Designing a minibinder against ETT1

The target is Enhancer of translation termination 1 (ETT1) from Yarrowia lipolytica.

Target sequence: MAKRPLGLNKANKSKKKKLDSAEKAEKAVAKEISPENDESAEPAPALTLDADEEDDMGQLESLYKNWTSSERDSPRILHGVVHECDSLLQKAKGEGLPARFHEIYAASLLDLAEFADKKKPVKKKKVKSDDVAPETSDMFVDAALERVETGLEQYPEDAGLLFVKSRALKQDIDEKMSAVSKEERKETAKKMISQLNKILEVFKLAQKHASTVTPAQLDVVEELIELSGALESVVKQSDISETTLVACEKFYNEILASEKDENTVKKAHRGVGTCKMIVADSLLDLLDDDDEDNDDTVELAKKNLKAAIEHFQKSETDEDGEFMVTLAETMIQYGNLFETESDDQKKWYGEAVKRLRQAQRLGVGKYDEMILELEDD

Starting binder: SKERIRELMKKLLKLLERIEQLAEKIEELAKEGDPETVRELARKIQELEYRLMLLAFKILRLKRHGSPEEVEELEQEIERLEDEIQKLEEELEQLSKE

Predicted complex (target, then binder):
């Protein structure tokens, strides 16, 4: 009974995640636009119109804004930001720079890691290298961590630096997992799982010192949830993943209690809903086909899916077709747990169809066959 | 022992239902009550829900190879959670009178 009658979200989510990941990896791999110190240094002047020296940080902010406002698919903008950071660092000659400088520098290095090649065995670019410039994704992450720690030595409670630190620590786990052999993967995953809650605590410390939390900053929490699932699949220990899910859900609920920015609140609702949906999936994975006493477990899964839908509905917009598909998938999963052709099943399949039709009108996916199956009496 | 495990899950579901009722009452109090008190109560309820969910996974795993000692530990934890829920129910009832 717990089986999905349709492969809807699995197929579309896989393609979508695969596409997004492939785009990032393709751009990171396509680039020998790693920090080519010589060439990056010369294009930077073409980007400036600021003549005021007191506005050096304003110039850096403007360059960084070009990146954050863009499609984030051109590492040249990031190279310009890093080049300007290097220039400002030399100009300061050991004088303190503001916390925001270190934040932008570290964040840009982390973003560059997405465009860099993954760590490779030995004998790489030994020639011509003075051995310091970051060239692989792990080297960019290491440089970002070093920059964050340098900033935190002067500004130990700076929220921006602490947010970037949480991002860098999470990406460091990704790099460590990609660098280990298949024989070491399970043991390494166990070590990394124990660090997930520590990363969340760094994020919470950042939030404590911030006036607000942005939706973009919350991406780290979403990534921790995804990472915990990925590490669990390697270790095959559900207790560890469930503890991380609980910690993240509690944090999202703390955000809901304290934050007022509408987009941050919507993202936190999506976070709670995602956690509850994952709990429901985990419960359903524990069902034994031969155990006729599964009713209580199914009821618990239904409670979690209902709560997930309620949170997702509080974050629903008319413009996000990809989220409409996520919500529809959750509604289908919930409907699957009711008796075939029951009024409740038909209700929730109907709600899912509404979202699938809206997603199609927004150009997200093609669901005509699925809609026909859901509406088939 | 299998029967005891089944009873643990049924009791857990009833406790979750009581938590849902507490959450509804807190939403009503949010319209008139002290915002900080309402937030603290909501946080306590969320904590109890999380502990119950972790307990649910433990109960389900015991179906396969639970020892009497592990079952007794879970029974004691359910009783502690029930006591905490009852205290919150009494606290909320007192706030409603004021």
């Amino acid at each position: 009974m717990a089986k999905r009658p349709l492969g809807l979200n699995k197929a579309n989510k896989s393609k979508k995640k695969k596409l997004d990941s492939a785009e990032k990896a393709e751009k990171a791999v396509a680039k020998e636009i790693s920090p080519e110190n010589d060439e990056s240094a010369e294009p930077a002047p073409a980007l400036t119109l600021d003549a005021d020296e007191e506005d050096d940080m304003g110039q850096l902010e403007s360059l960084y804004k070009n990146w954050t406002s863009s499609e984030r698919d051109s590492p040249r903008i990031l190279h310009g930001v890093v080049h300007e950071c290097d220039s400002l660092l030399q100009k300061a000659k050991g004088e303190g720079l503001p916390a925001r400088f270190h934040e932008i520098y570290a964040a840009s290095l982390l973003d560059l890691a997405e465009f860099a090649d993954k760590k490779k065995p030995v004998k790489k670019k030994k020639v011509k290298s003075d051995d310091v410039a970051p060239e692989t994704s792990d080297m960019f992450v290491d440089a970002a961590l070093e920059r964050v720690e340098t900033g935190l030595e002067q500004y130990p409670e700076d929220a921006g630096l602490l947010f970037v630190k949480s991002r860098a620590l999470k990406q460091d786990i990704d790099e460590k997992m990609s660098a280990v052999s298949k024989e070491e993967r399970k043991e390494t995953a166990k070590k990394m799982i124990s660090q997930l809650n520590k990363i969340l605590e760094v994020f919470k410390l950042a939030q404590k010192h911030a006036s607000t939390v942005t939706p973009a900053q919350l991406d780290v929490v979403e990534e921790l949830i995804e990472l915990s699932g990925a590490l669990e699949s390697v270790v095959k220990q559900s207790d560890i993943s469930e503890t991380t899910l609980v910690a993240c859900e509690k944090f999202y609920n703390e955000i809901l209690a304290s934050e007022k920015d509408e987009n941050t609140v919507k993202k936190a609702h999506r976070g709670v809903g995602t956690c509850k949906m994952i709990v429901a999936d985990s419960l359903l994975d524990l069902l034994d086909d031969d155990d006729e006493d599964n009713d209580d477990t199914v009821e618990l899964a239904k409670k979690n899916l209902k709560a997930a839908i309620e949170h997702f509905q509080k974050s629903e917009t008319d413009e996000d077709g990809e989220f409409m598909v996520t919500l529809a998938e959750t509604m289908i999963q919930y409907g699957n747990l009711f008796e075939t052709e029951s009024d409740d099943q038909k209700k929730w399949y109907g709600e899912a169809v509404k979202r699938l039709r809206q997603a199609q009108r927004l150009g997200v996916g093609k669901y005509d066959e699925m809609i026909l199956e859901l509406e088939d009496d | 022992s299998k029967e005891r495990i089944r009873e643990l899950m049924k009791k857990l579901l009833k406790l979750l239902e009581r938590i849902e009722q507490l959450a509804e009452k807190i939403e009503e109090l949010a319209k008139e009550g002290d915002p900080e008190t309402v937030r603290e109560l909501a946080r306590k309820i969320q904590e109890l829900e999380y502990r119950l969910m972790l307990l649910a996974f433990k109960i389900l795993r015991l179906k396969r190879h639970g020892s009497p000692e592990e079952v007794e530990e879970l029974e004691q934890e359910i009783e502690r959670l029930e006591d905490e829920i009852q205290k919150l129910e009494e606290e909320l009832e007192q706030l409603s009178k004021e």

All structures and outcomes here are computed predictions, and none has been measured in an experiment.

1. What does Met9Leu/Arg43Leu do for the starting binder, our first template? The candidate ranks about the same, so the template stays. On the binder's first helix, Leu9 meets the target's Asp296 as methionine did. On the second, Leu43 reaches the target's Glu254, whereas arginine had no stable partner. A lost salt bridge between binder Arg61 and target Glu242 may offset that gain.

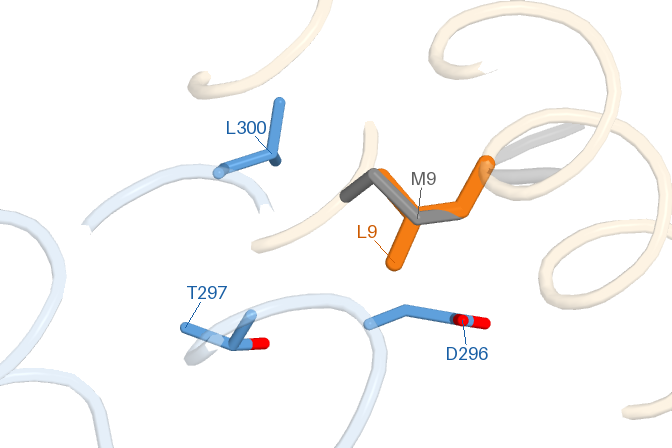
Met9Leu beside target Asp296, Thr297 and Leu300, with the old side chain gray, the new one orange and target residues blue. Throughout, dashed lines are the polar contacts of just the one model drawn; the text goes by what most predictions agree on, which may be fewer bonds.

2. How does Arg43Leu/Glu49Gln fare? Its rank is essentially unchanged, and neither mutation is kept. Leu43 touches the target's Ala257, but neutral Gln49, on the second helix, cannot make glutamate's salt bridge to target Lys276. The effects may cancel, or both may be small.

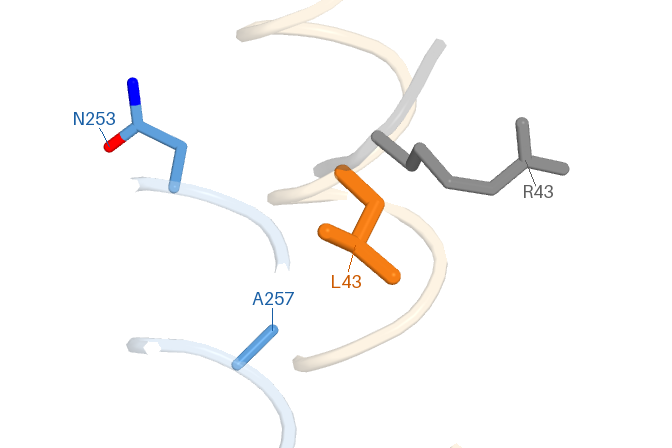
Arg43Leu with target Asn253 and Ala257.

3. What about Arg43Met alone? It ranks slightly better and becomes the template. Methionine only grazes the target's Glu254 and Ala257, but an uncharged, flexible chain may suit this helical surface a little better than arginine.

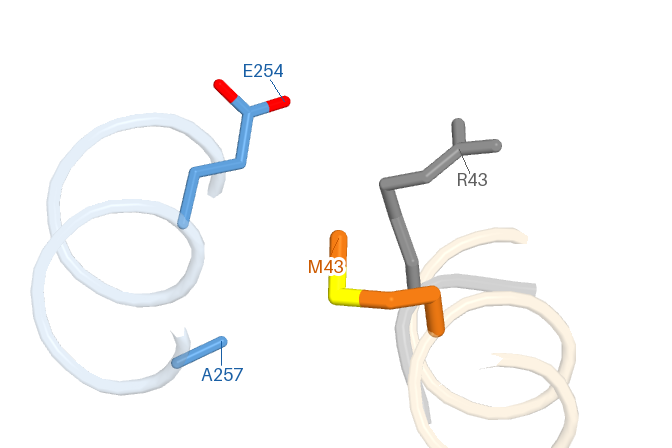
Arg43Met with target Glu254 and Ala257.

4. Where does Met43Leu/Leu54Met land? Slightly worse than the template. Leu43 just brushes target Asn253 and Ala257, while Met54, on the second helix, keeps leucine's contact with target Val246. Elsewhere, binder Met53 loses target Leu300 and binder Lys10 loses its salt bridge to target Asp296, which may explain the slip.

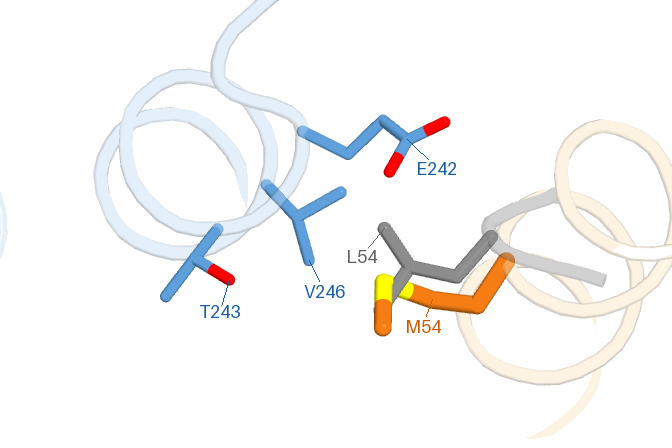
Leu54Met with target Glu242, Thr243 and Val246.

5. What happens with Met9Phe/Met43Leu? This candidate also ranks slightly worse. The Phe9 ring adds target Thr297 to the existing Asp296 contact, but binder Leu60 loses that same threonine, and Leu43 finds no lasting partner. A wholly nonpolar ring may gain little among such polar neighbors.

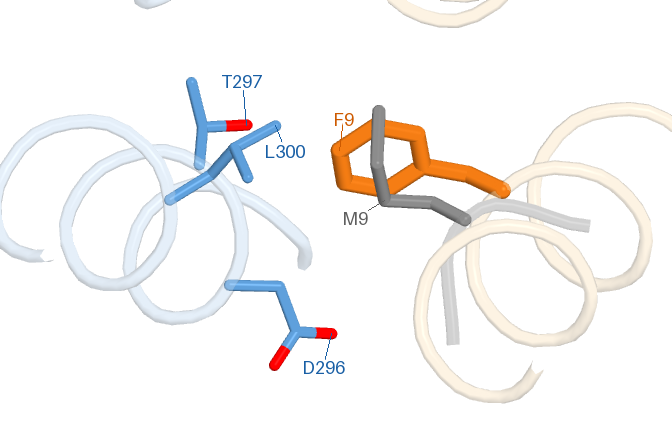
Met9Phe with target Asp296, Thr297 and Leu300.

6. And Leu13Ile/Met43Leu? Again the ranking is slightly worse. On the first helix, Leu13 lies against target Asp296, Glu299, Leu300 and Lys303. Isoleucine, which branches closer to the backbone, gives up Glu299 and Lys303. That may outweigh Leu43 settling against target Glu254 and Ala257, although Met43Leu, shared with the previous two candidates, could itself carry a cost.

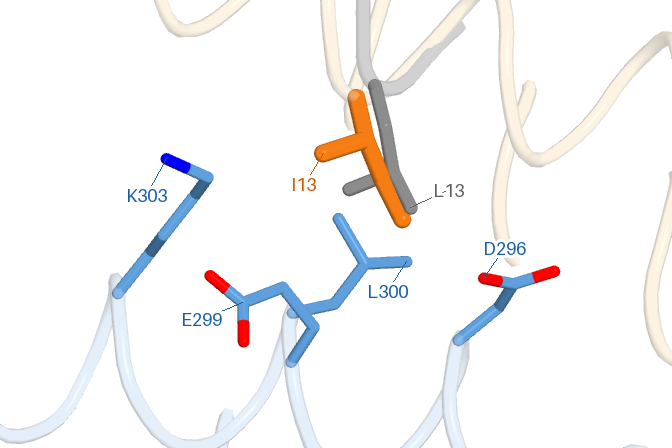
Leu13Ile with target Asp296, Glu299, Leu300 and Lys303.

7. What would you expect from Met43Leu/Tyr50Ile? It ranks level with the template, which stays. In the middle of the second helix, Tyr50 rests against target Val246, Glu249 and Lys250 and hydrogen-bonds to Asn253. Isoleucine preserves the packing but has no hydroxyl for the bond. Closer contact between Leu43 and target Asn253, Glu254 and Ala257 may compensate.

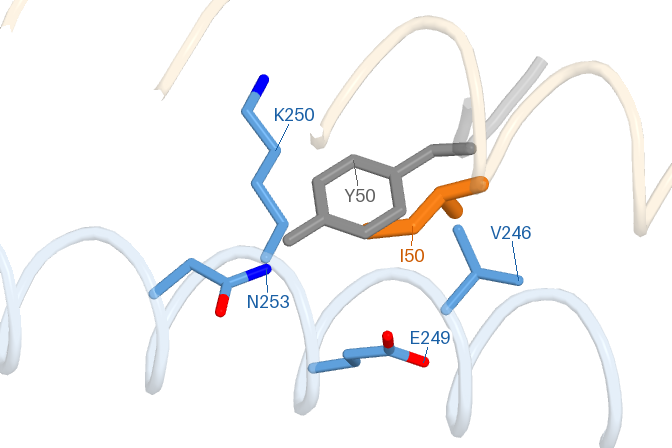
Tyr50Ile with target Val246, Glu249, Lys250 and Asn253.

8. How does Met43Leu/Tyr50Phe compare? It ranks better, and both mutations enter the template. The binder shifts, and Phe50 leaves target Lys250 and Asn253 to lie among Leu245, Val246, Glu249, Cys275, Lys276 and Val279. Leu43 has the same partners as in the previous candidate, which differs only at position 50, so phenylalanine outdoes isoleucine here. Probably a ring without a hydroxyl can reach into this more hydrophobic site without burying a polar group.

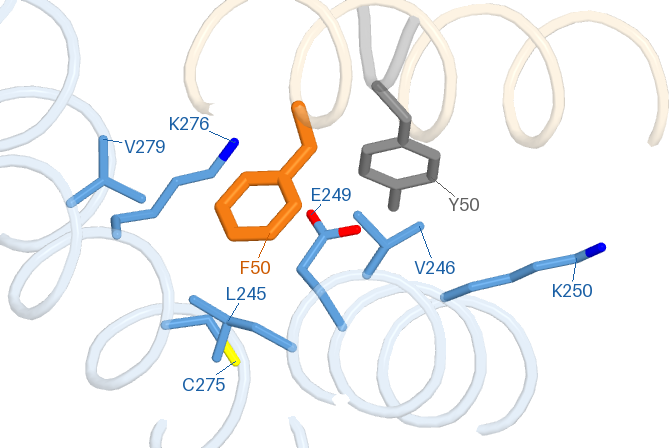
Tyr50Phe with target Leu245, Val246, Glu249, Lys250, Cys275, Lys276 and Val279.

9. What follows from Ala42Met/Phe50Tyr? The candidate ranks worse and is set aside. Binder position 42, on the second helix, makes no stable target contact with either side chain. The binder moves, and Tyr50 trades the site around target Leu245 and Val279 for its earlier hydrogen bond to Asn253, making it the likelier cause.

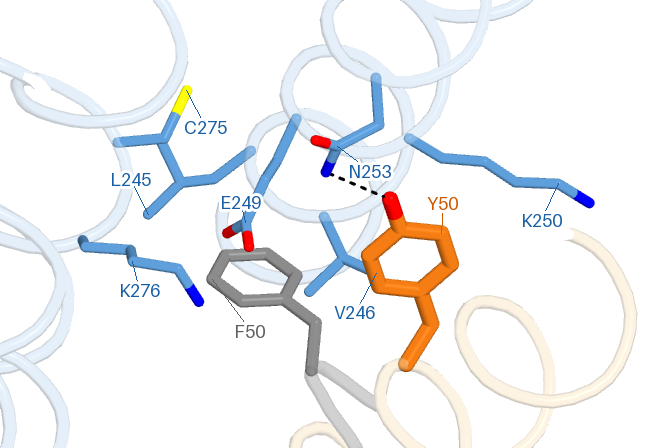
Phe50Tyr with target Leu245, Val246, Glu249, Lys250, Asn253, Cys275 and Lys276.

10. Where would you place Glu20Tyr/Phe50Tyr? It ranks worse as well. On the first helix, Tyr20 touches target Lys303 but cannot pair with its charge as glutamate did. The binder again repositions, leaving Tyr50 against target Val246 and Lys250 without the bond to Asn253. Either mutation could contribute to the drop.

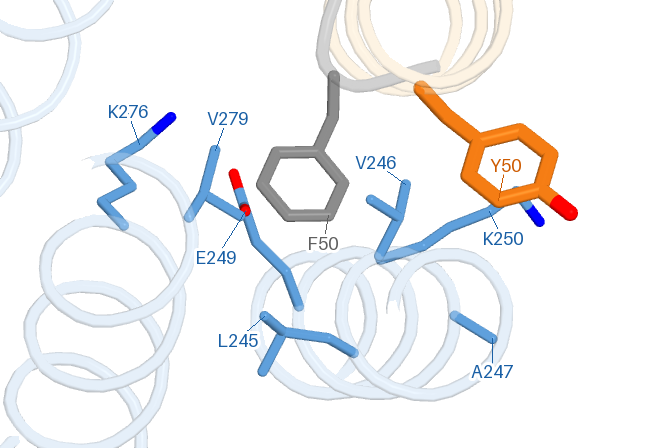
Phe50Tyr with target Leu245, Val246, Ala247, Glu249, Lys250, Lys276 and Val279.

11. What does Met9Tyr/Gln46His/Phe50Tyr/Met53Ile bring? It ranks slightly better, and the template takes all four mutations. Met9 touched target Leu300, whereas Tyr9 leans on Asp293 in a target loop and hydrogen-bonds to Thr297. On the second helix, His46 sits against target Asn253, which glutamine only skimmed. Ile53 keeps target Leu300 and exchanges Lys303 and Asn304 for Val279, a natural partner for a nonpolar chain. Tyr50 leaves phenylalanine's site and bonds to target Asn253. Since both earlier returns to tyrosine ranked worse, the other mutations plausibly compensate, though none can be credited alone.

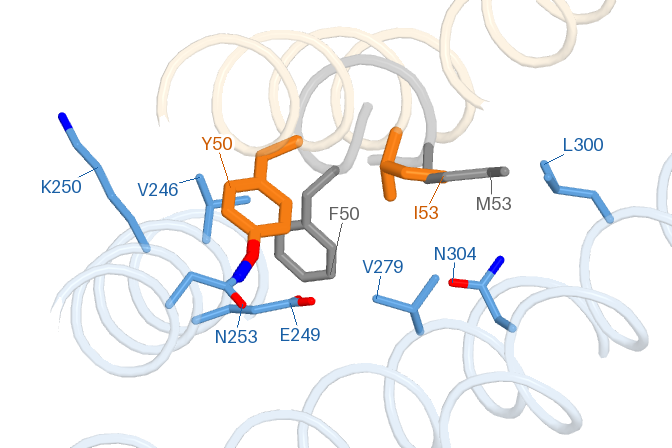
Phe50Tyr/Met53Ile with target Val246, Glu249, Lys250, Asn253, Val279, Leu300 and Asn304.

12. How about Tyr9Met/His46Tyr? This pair ranks worse, and the template holds. Met9 touches target Asp296 but gives up the Asp293 contact and the hydrogen bond to Thr297. Salt bridges from binder Arg6 to target Glu292 and from binder Lys10 to target Asp293 also disappear. Tyr46 still meets target Asn253, so suspicion falls on position 9, although the bulkier ring at 46 may matter too.

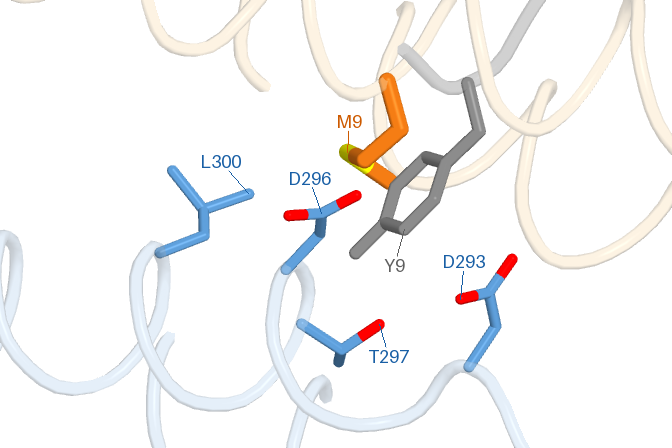
Tyr9Met with target Asp293, Asp296, Thr297 and Leu300.

13. What comes of Leu43Trp? The rank hardly moves, and leucine stays. Tryptophan keeps target Glu254 and Ala257 and extends to Asn253, while binder His46 loses that asparagine. The larger ring seems mainly to take over a neighbor's contact.

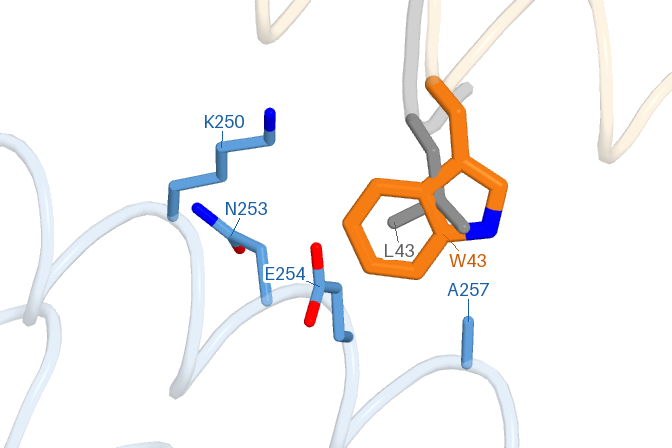
Leu43Trp with target Lys250, Asn253, Glu254 and Ala257.

14. How does Arg6Lys/Tyr50Arg/Phe57Met turn out? It ranks about the same and is not adopted. On the first helix, Lys6 keeps arginine's salt bridge to target Glu292 but loses Asp293. Arg50 stays against target Glu249 and Lys250 while giving up Val246 and the bond to Asn253. Farther along the second helix, Met57 retains target Glu242, Ser282, Leu283 and Leu286 but misses Val279. New contacts from binder Arg64 to target Leu286 and the Leu287 backbone may help, but do not fully explain why the losses cost so little.

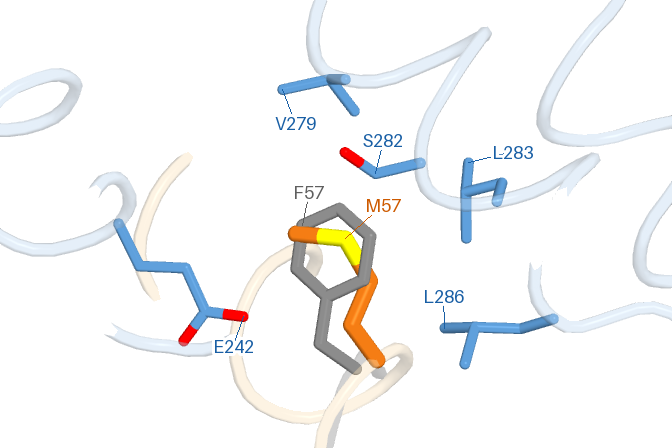
Phe57Met with target Glu242, Val279, Ser282, Leu283 and Leu286.

The best design overall is candidate 11. It carries Met9Tyr/Arg43Leu/Gln46His/Met53Ile relative to the start, ranks far better than that design, and has a confidently predicted interface.

Final binder: SKERIRELYKKLLKLLERIEQLAEKIEELAKEGDPETVRELALKIHELEYRLILLAFKILRLKRHGSPEEVEELEQEIERLEDEIQKLEEELEQLSKE

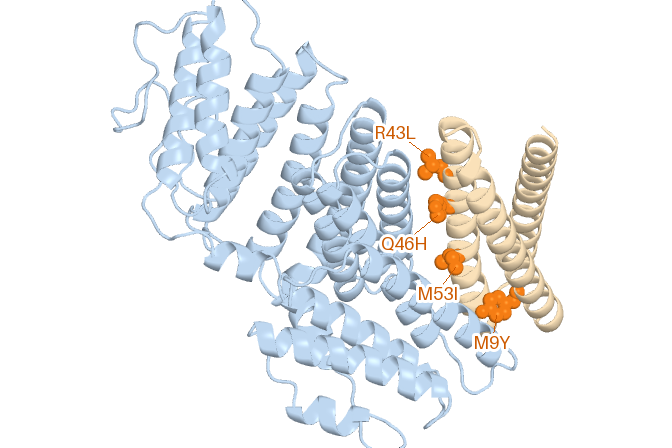
The final complex, with the target pale blue, the binder pale orange and side chains that differ from the start as orange spheres.

So what does ETT1 want from a binder? The predictions favor a nonpolar strip along the second helix, where Ile53, Leu54, Phe57 and Leu60 cover target Val246, Val279, Leu283, Leu286 and Leu300. At binder position 50 they favor an aromatic ring: phenylalanine reaching toward target Leu245, or tyrosine bonded to target Asn253 when accompanied by binder Tyr9, His46 and Ile53. Binder position 9 appears to suit a ring with a hydroxyl for target Thr297, and position 43 an uncharged chain, with no benefit from tryptophan's extra bulk.

Around this strip, the favored design matches charges. Binder Arg6, Lys10 and Lys63 face the target's acidic stretch from Asp291 to Asp296, while binder Glu20, Glu47, Glu49 and Arg61 pair with target Lys303, Lys250, Lys276 and Glu242, respectively. The predictions lean against Phe9, Ile13, Tyr20 and Met54 in the binder, and against giving up Tyr9, though each of these was tested only alongside another mutation.